The target is a tetratricopeptide repeat protein from Streptomyces, possibly a single domain of a larger protein. The binder, an antibody Fv, starts out against a helical surface that mixes hydrophobic and charged side chains.

Target sequence: RRVLGEDHPDTLSTAFNLAIDLAELGRTEAARDLGEDTLARRRRVLGEDHPDTLKTARLLELLEATEDVPDIE

Starting antibody: VH: EVQLLESGGGLVQPGGSLRLSCAASGFTVSSDEMNWVRQAPGKGLEWVSSISPYSGSTYYADSLKGRFTISRDNSKNTLYLQMNSLRAEDTAVYYCARYTILGQMIWGQGTLVTVSS VL: QSVLTQPPSASGTPGQRVTISCTGTSSNIEKNIILSWYQQLPGTAPKLLIYGDILHASGVPNRFSGSKSGTSASLAISGLRSEDFADYYCGTRDKSLNRLVFGGGTRLEIK

Predicted structure:
Amino acid sequence: RRVLGEDHPDTLSTAFNLAIDLAELGRTEAARDLGEDTLARRRRVLGEDHPDTLKTARLLELLEATEDVPDIE
Amino acid sequence: EVQLLESGGGLVQPGGSLRLSCAASGFTVSSDEMNWVRQAPGKGLEWVSSISPYSGSTYYADSLKGRFTISRDNSKNTLYLQMNSLRAEDTAVYYCARYTILGQMIWGQGTLVTVSS
Amino acid sequence: QSVLTQPPSASGTPGQRVTISCTGTSSNIEKNIILSWYQQLPGTAPKLLIYGDILHASGVPNRFSGSKSGTSASLAISGLRSEDFADYYCGTRDKSLNRLVFGGGTRLEIK
Repeated sequence: RRVLGEDHPDTLSTAFNLAIDLAELGRTEAARDLGEDTLARRRRVLGEDHPDTLKTARLLELLEATEDVPDIE
Repeated sequence: EVQLLESGGGLVQPGGSLRLSCAASGFTVSSDEMNWVRQAPGKGLEWVSSISPYSGSTYYADSLKGRFTISRDNSKNTLYLQMNSLRAEDTAVYYCARYTILGQMIWGQGTLVTVSS
Repeated sequence: QSVLTQPPSASGTPGQRVTISCTGTSSNIEKNIILSWYQQLPGTAPKLLIYGDILHASGVPNRFSGSKSGTSASLAISGLRSEDFADYYCGTRDKSLNRLVFGGGTRLEIK
């Protein structure tokens, strides 16, 4: 609670996993917004090359690819 | 929890037909790309067919030469594969698989189709 | 066939690290952002390990890792255990043709 701040690794892991869950539920805009915020925080706290930062950036790339190409829906 | 349960496999003679079913739960079958993937005994994975989310456009591996038809019944939340003019080379375990927007593939347990005289 | 090429087999000893390669083309590996790895234990359905080149499926331990460079991708398994005996497949989605493509599979033996 008080130990876990907005930039704490556990808080960022929860946010990352929530972004995945939102995307899988079709809530793509919410997933992207949360993912972008999480990426910005992970870059600041962990650095650009940290594995968790890279995974967050990759999630956003996946979300953007589905928006830039017509869905096969 | 997402679950996929295939049924309808069995022994069939060459030239025969079977319809496979895949009962889906934990998601709406029309909301994601659905696939059939098969695996012949001792062999690798081979994509068979897909149906797109919502619009329901269908796609097939070239090797099937129009013998198979993928479809879904949204009221039963079920995916189907109609297989006609079956050949010995169609002998395989057939998997139903959900392909999510992020590229996560979720597999059923498979149903065995054996085509033999 | 649009080919993802994997070695047919690999081996390692418990506790060691092994890598399994998946080689394709610029269009199916280098420029494609959706490459996945699957584990198939004997007698079971395939299970997703890695998607999006590097992302872990739920419940997959960090000793499994994915990477990609040029037209080749790799699955690394560290801390090998006897339960890692399985077939491993890479796979990708060809958006232009709306089809899935799988590698031929790699049988991993634990000595």

Residues are numbered sequentially along each chain, without an antibody numbering scheme. All structures are computed, and each outcome comes from comparing modelled interfaces rather than from measurement. Every mutant is built on the best design so far, called the reference, and judged against it.

## Mutant 1

What do heavy-chain L102F and light-chain N98T do?

Prediction: The mutant binds much worse. Heavy-chain L102, in CDR-H3, nestles among target I20, A23, L59 and L63. Phenylalanine also reaches target E24 and L62, but heavy-chain Q104 loses its hydrogen bond to E24, suggesting that the ring crowds the site. Neither light-chain residue makes lasting contact.

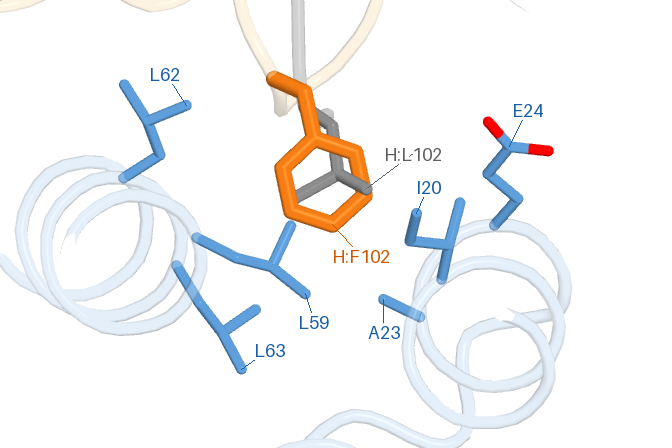
Heavy-chain L102F near target I20, A23, L59 and L63, with the old side chain gray, the new one orange and target residues blue. These views use one predicted model apiece and draw its polar contacts as dashes; a bond that most other predictions lack is treated as absent in the text.

## Mutant 2

How do light-chain I34V and G52N fare?

Prediction: The pair is neutral, and the reference stays. In CDR-L2, asparagine keeps glycine's backbone hydrogen bond to target R58, adds another and touches target L62. Valine gives up a marginal L62 contact, while heavy-chain L102 trades target L59 and L63 for other contacts. Gains and losses may cancel.

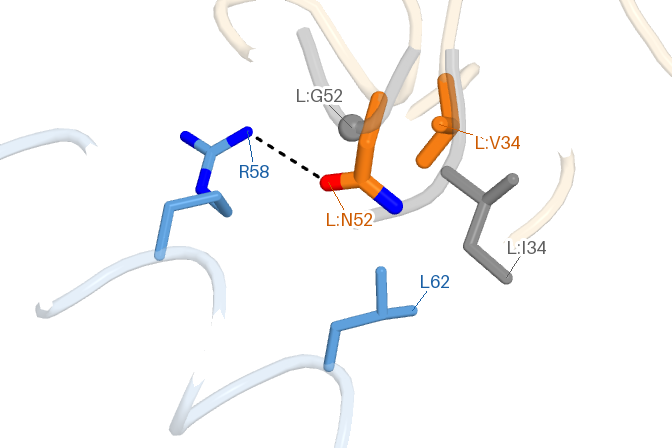
Light-chain G52N and I34V with target R58 and L62.

## Mutant 3

What happens with heavy-chain T100R and light-chain H56Y?

Prediction: The mutant scores far below the reference. Arginine forms salt bridges to target D21 and E24, where threonine had no stable partner. However, the pose shifts, heavy-chain L102 leaves target A23 and L63, and tyrosine loses histidine's hydrogen bond to target K55. The charge pairs apparently cannot compensate.

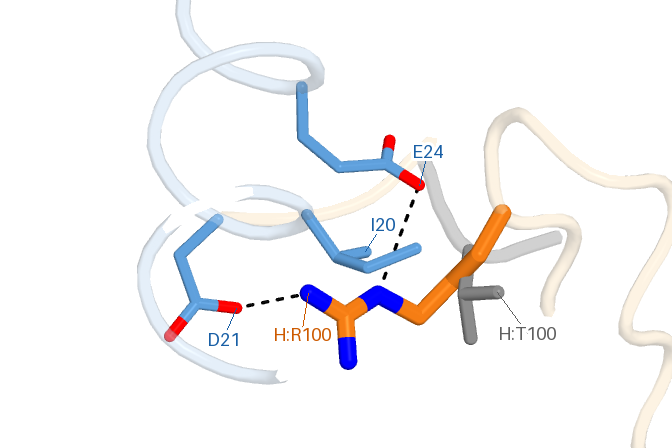
Heavy-chain T100R near target I20, D21 and E24, with the old binder overlaid on the new pose.

## Mutant 4

What about heavy-chain S55K and T100S?

Prediction: This mutant binds better and becomes the reference. Serine at 100 gains a hydrogen bond to target E24, and heavy-chain R98 forms a salt bridge there too. The CDR-H2 lysine only grazes target D71 and E73, though its charge suits that acidic tail, and neighbouring heavy-chain Y54 now meets target I72. Either change could be responsible.

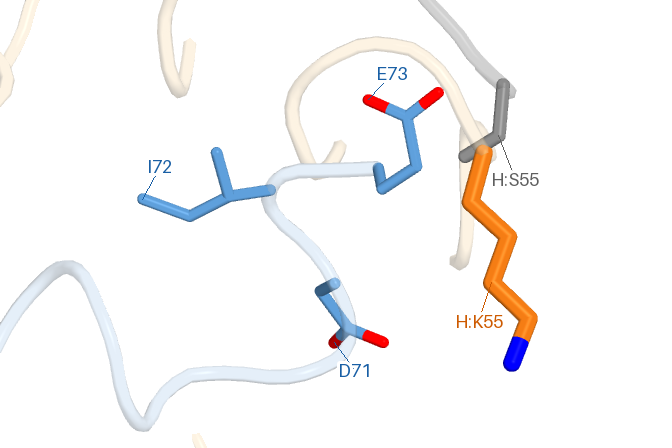
Heavy-chain S55K beside target D71, I72 and E73.

## Mutant 5

What follows from light-chain G52Q and L55S?

Prediction: Binding is far less likely, and the model cannot place the antibody reliably. Previously, the glycine backbone bonded to target R58, and leucine lay against target K55 and R58. Since asparagine was tolerated at 52, glycine is not essential; glutamine's length or the loss of leucine's hydrophobic surface may be the problem.

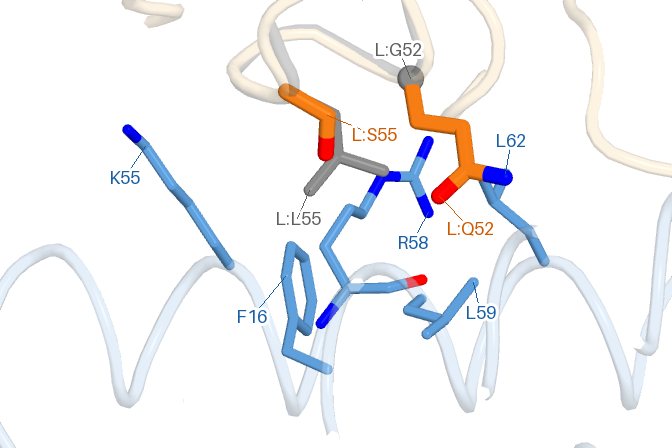
Light-chain L55S and G52Q overlaid on the earlier pose, near target F16, K55, R58, L59 and L62.

## Mutant 6

How does the antibody respond to heavy-chain I101V and light-chain Y51N?

Prediction: The pair is strongly deleterious, leaving no dependable pose. Isoleucine rested against target A23 and T66, and the framework tyrosine covered target L62. Both replacements are smaller, so they plausibly leave hydrophobic surface unfilled.

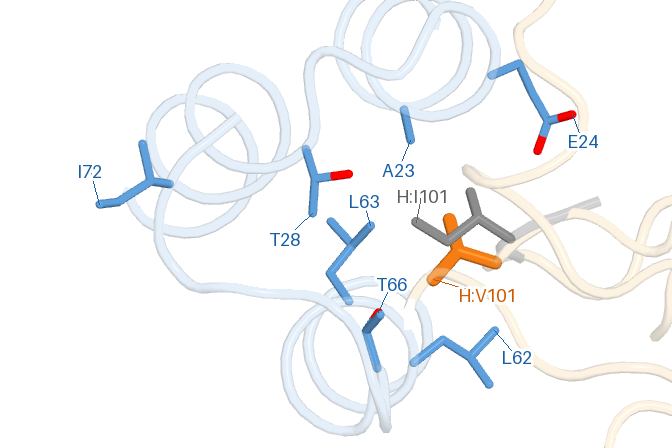
Heavy-chain I101V amid target A23, L62, L63 and T66.

## Mutant 7

Where do heavy-chain S57N and light-chain I54E lead?

Prediction: The mutant binds far worse. Light-chain I54 lay across target L54, K55 and R58, whereas glutamate merely brushes R58. Despite their positive tips, K55 and R58 have long carbon stems that may prefer a nonpolar partner. The heavy-chain change removes a faint contact with target D71.

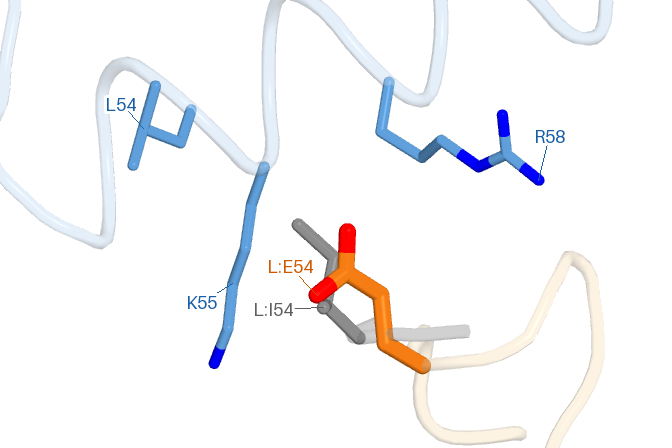
Light-chain I54E facing target L54, K55 and R58.

## Mutant 8

What is the effect of heavy-chain S100T and light-chain I54M?

Prediction: The design scores well below the reference. Methionine keeps isoleucine's target partners, though its flexible shape may fit differently. Restoring threonine removes both serine's hydrogen bond and the heavy-chain R98 salt bridge to target E24. This supports a role for serine without isolating it.

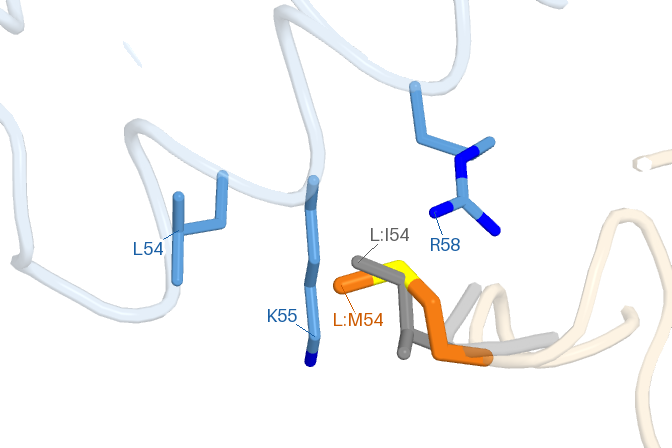
Light-chain I54M against target L54, K55 and R58.

## Mutant 9

What do light-chain I34R and R93Y bring?

Prediction: The pair is beneficial, and both changes carry forward. In CDR-L1, arginine retains isoleucine's contact with target L62 and adds a hydrogen bond to its backbone. In CDR-L3, tyrosine lightly touches target D68, replacing an arginine without a lasting partner. The backbone bond is a plausible contributor.

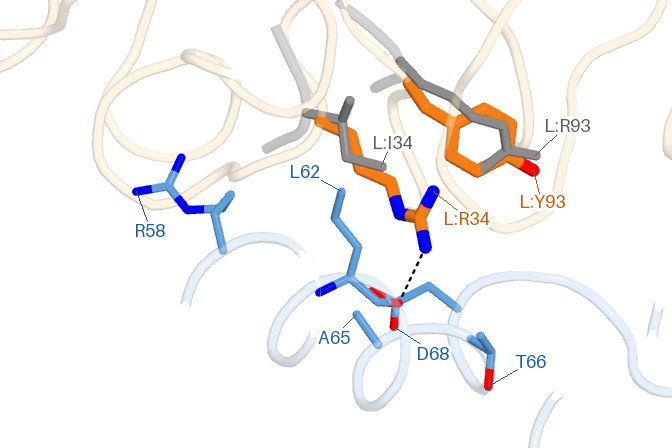
Light-chain I34R and R93Y near target L62, A65, T66 and D68.

## Mutant 10

How do heavy-chain Q104G and light-chain D53E compare with the reference?

Prediction: The mutant is less likely to bind. Glutamate preserves aspartate's salt bridge to target R58. Glycine, however, loses glutamine's hydrogen bond to target E24, and heavy-chain L102 slips off target I20. These losses seem to outweigh new CDR-H2 contacts with target D71.

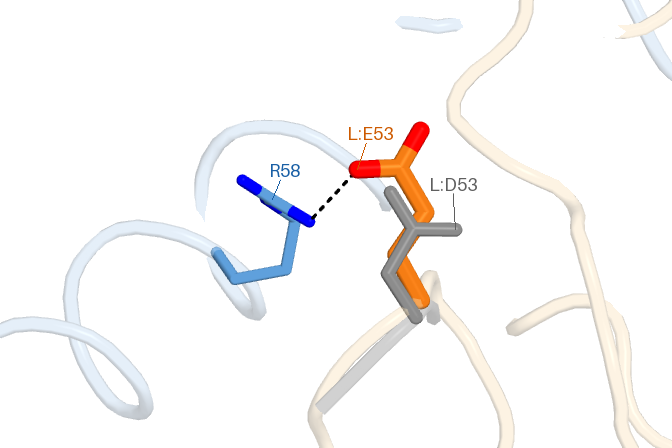
Light-chain D53E beside target R58.

## Mutant 11

What comes of heavy-chain L102I and light-chain I54R?

Prediction: Binding is much worse. Isoleucine picks up target L62 but misses I20, and heavy-chain Q104 loses its bond to target E24. The light-chain arginine abandons target L54 and K55 and puts positive charge beside R58, a likely source of repulsion.

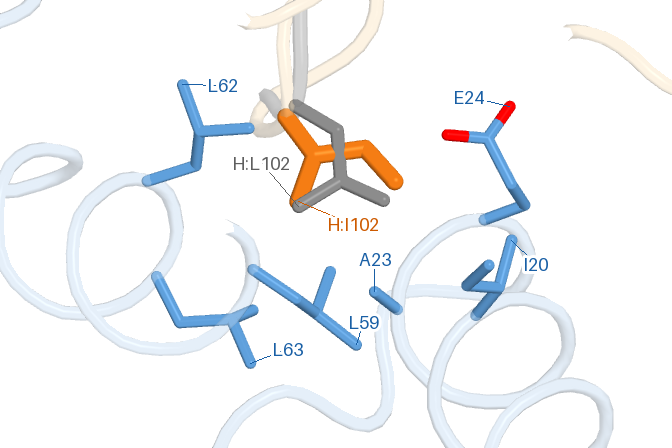
Heavy-chain L102I among target I20, A23, E24, L59, L62 and L63.

## Mutant 12

What if heavy-chain L102G joins light-chain K95W?

Prediction: The mutant falls far below the reference, with no reliable binding arrangement. Glycine removes the side chain that filled the patch around target I20, L59 and L63, probably a heavy cost. Tryptophan also replaces a lysine well suited to its acidic neighbour, target D68.

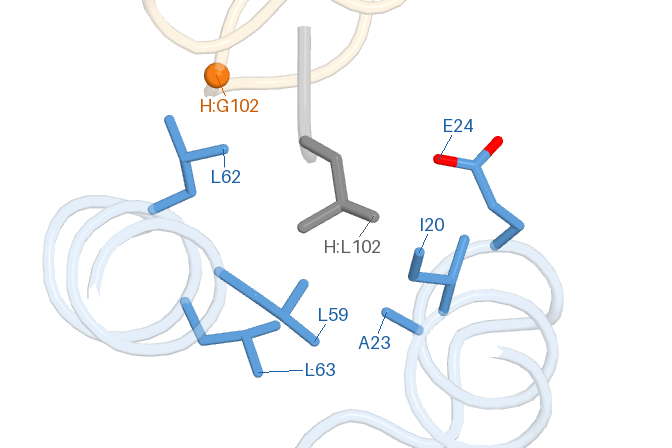
Heavy-chain L102G overlaid on the earlier pose, near target I20, A23, L59 and L63.

## Mutant 13

How do heavy-chain S52R and light-chain Y51M perform?

Prediction: Together they are highly deleterious. Arginine touches target P70 just as serine did. Methionine contacts target I20 instead of tyrosine's partner L62, while heavy-chain L102 loses I20 and light-chain I54 loses target L54. The aromatic ring may help keep this hydrophobic packing in register.

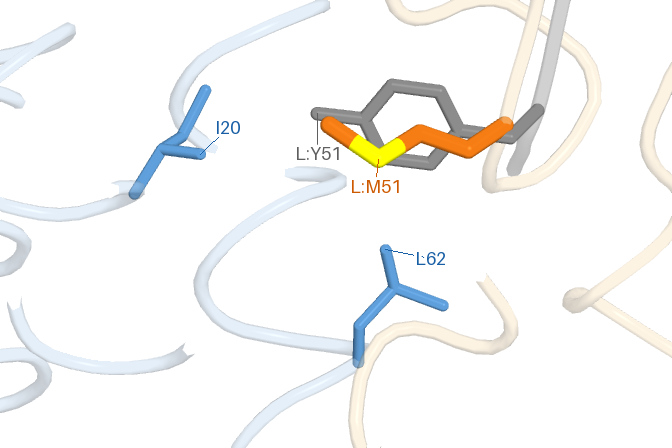
Light-chain Y51M with target I20 and L62.

## Mutant 14

What results from light-chain I33P and L55F?

Prediction: The antibody binds worse. Phenylalanine extends leucine's contacts to target F16, L59 and L62, but proline trades isoleucine's hold on target R58, E61 and L62 for A65. Hydrogen bonds from light-chain R34 to target L62 and heavy-chain Q104 to target E24 disappear. Added packing may not repay that disruption.

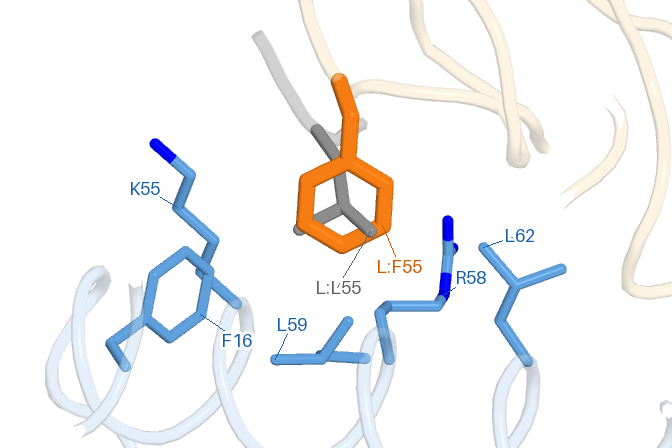
Light-chain L55F near target F16, K55, R58, L59 and L62.

## Mutant 15

What happens with heavy-chain D32G and Y54R?

Prediction: The mutant scores above the reference and replaces it. Tyrosine leaned against target I72, whereas arginine hydrogen-bonds to its backbone. In CDR-H1, glycine just grazes I72, replacing an aspartate without stable contacts. Heavy-chain E33 gains target V69, and heavy-chain S52 bonds to target D71. Both changes make the antibody more positive, which may suit the acidic tail.

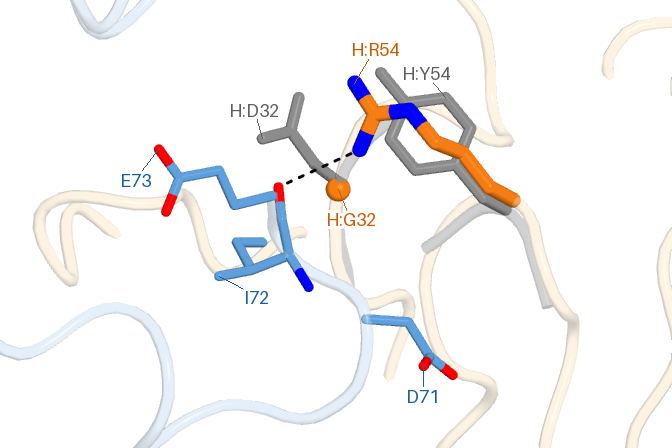
Heavy-chain Y54R and D32G near target D71, I72 and E73.

## Mutant 16

What do heavy-chain G32L and light-chain R34K do?

Prediction: Binding is less likely. Light-chain R34 had bonded to the backbones of target L62 and A65, touched V69 and formed a salt bridge with D68. Lysine keeps only nonpolar contact with L62, suggesting that arginine's forked head matters beyond its charge. Leucine finds no lasting partner, and heavy-chain contacts with the tail thin out.

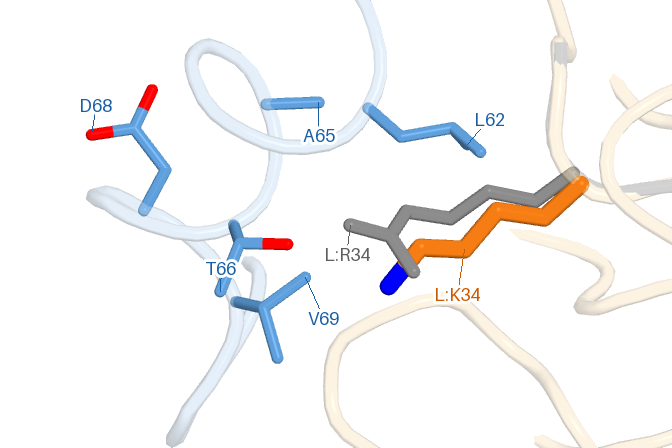
Light-chain R34K near target L62, A65, D68 and V69.

## What this target wants

The best design is mutant 15, carrying heavy-chain D32G, Y54R, S55K and T100S with light-chain I34R and R93Y. It is predicted to bind far better than the start, with a confidently modelled interface.

Final antibody: VH: EVQLLESGGGLVQPGGSLRLSCAASGFTVSSGEMNWVRQAPGKGLEWVSSISPRKGSTYYADSLKGRFTISRDNSKNTLYLQMNSLRAEDTAVYYCARYSILGQMIWGQGTLVTVSS VL: QSVLTQPPSASGTPGQRVTISCTGTSSNIEKNIRLSWYQQLPGTAPKLLIYGDILHASGVPNRFSGSKSGTSASLAISGLRSEDFADYYCGTYDKSLNRLVFGGGTRLEIK

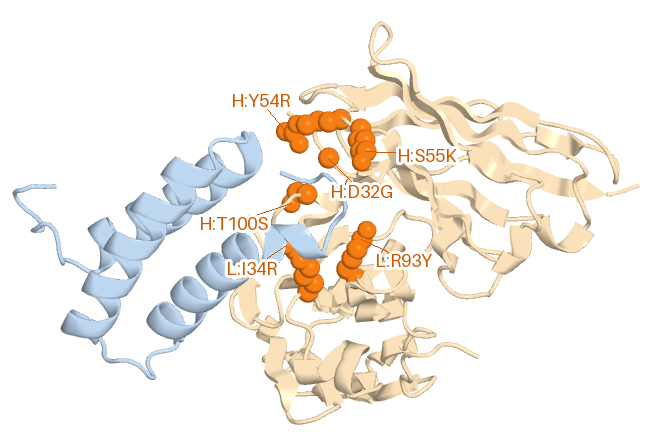
The final complex, with the target pale blue, the binder pale orange and side chains differing from the start as orange spheres.

Because changes came in pairs, individual preferences remain inferences. On the helices, the predictions favor well-fitted hydrophobic side chains: heavy-chain I101 and L102 around target A23, light-chain I33 and Y51 over target L62, and light-chain I54 and L55 along target K55 and R58.

Around that core, they favor specific polar partners. Heavy-chain R98, S100 and Q104 engage target E24, while acidic light-chain D53 pairs with target R58. Toward the acidic tail, they favor light-chain R34 and K95 and heavy-chain R54 and K55, with light-chain Y93 lying against target V69 and P70.

The predictions argue against reshaping heavy-chain L102, shrinking the hydrophobic contacts, putting either charge at light-chain 54, or gaining new contacts at the expense of the bonds to target E24.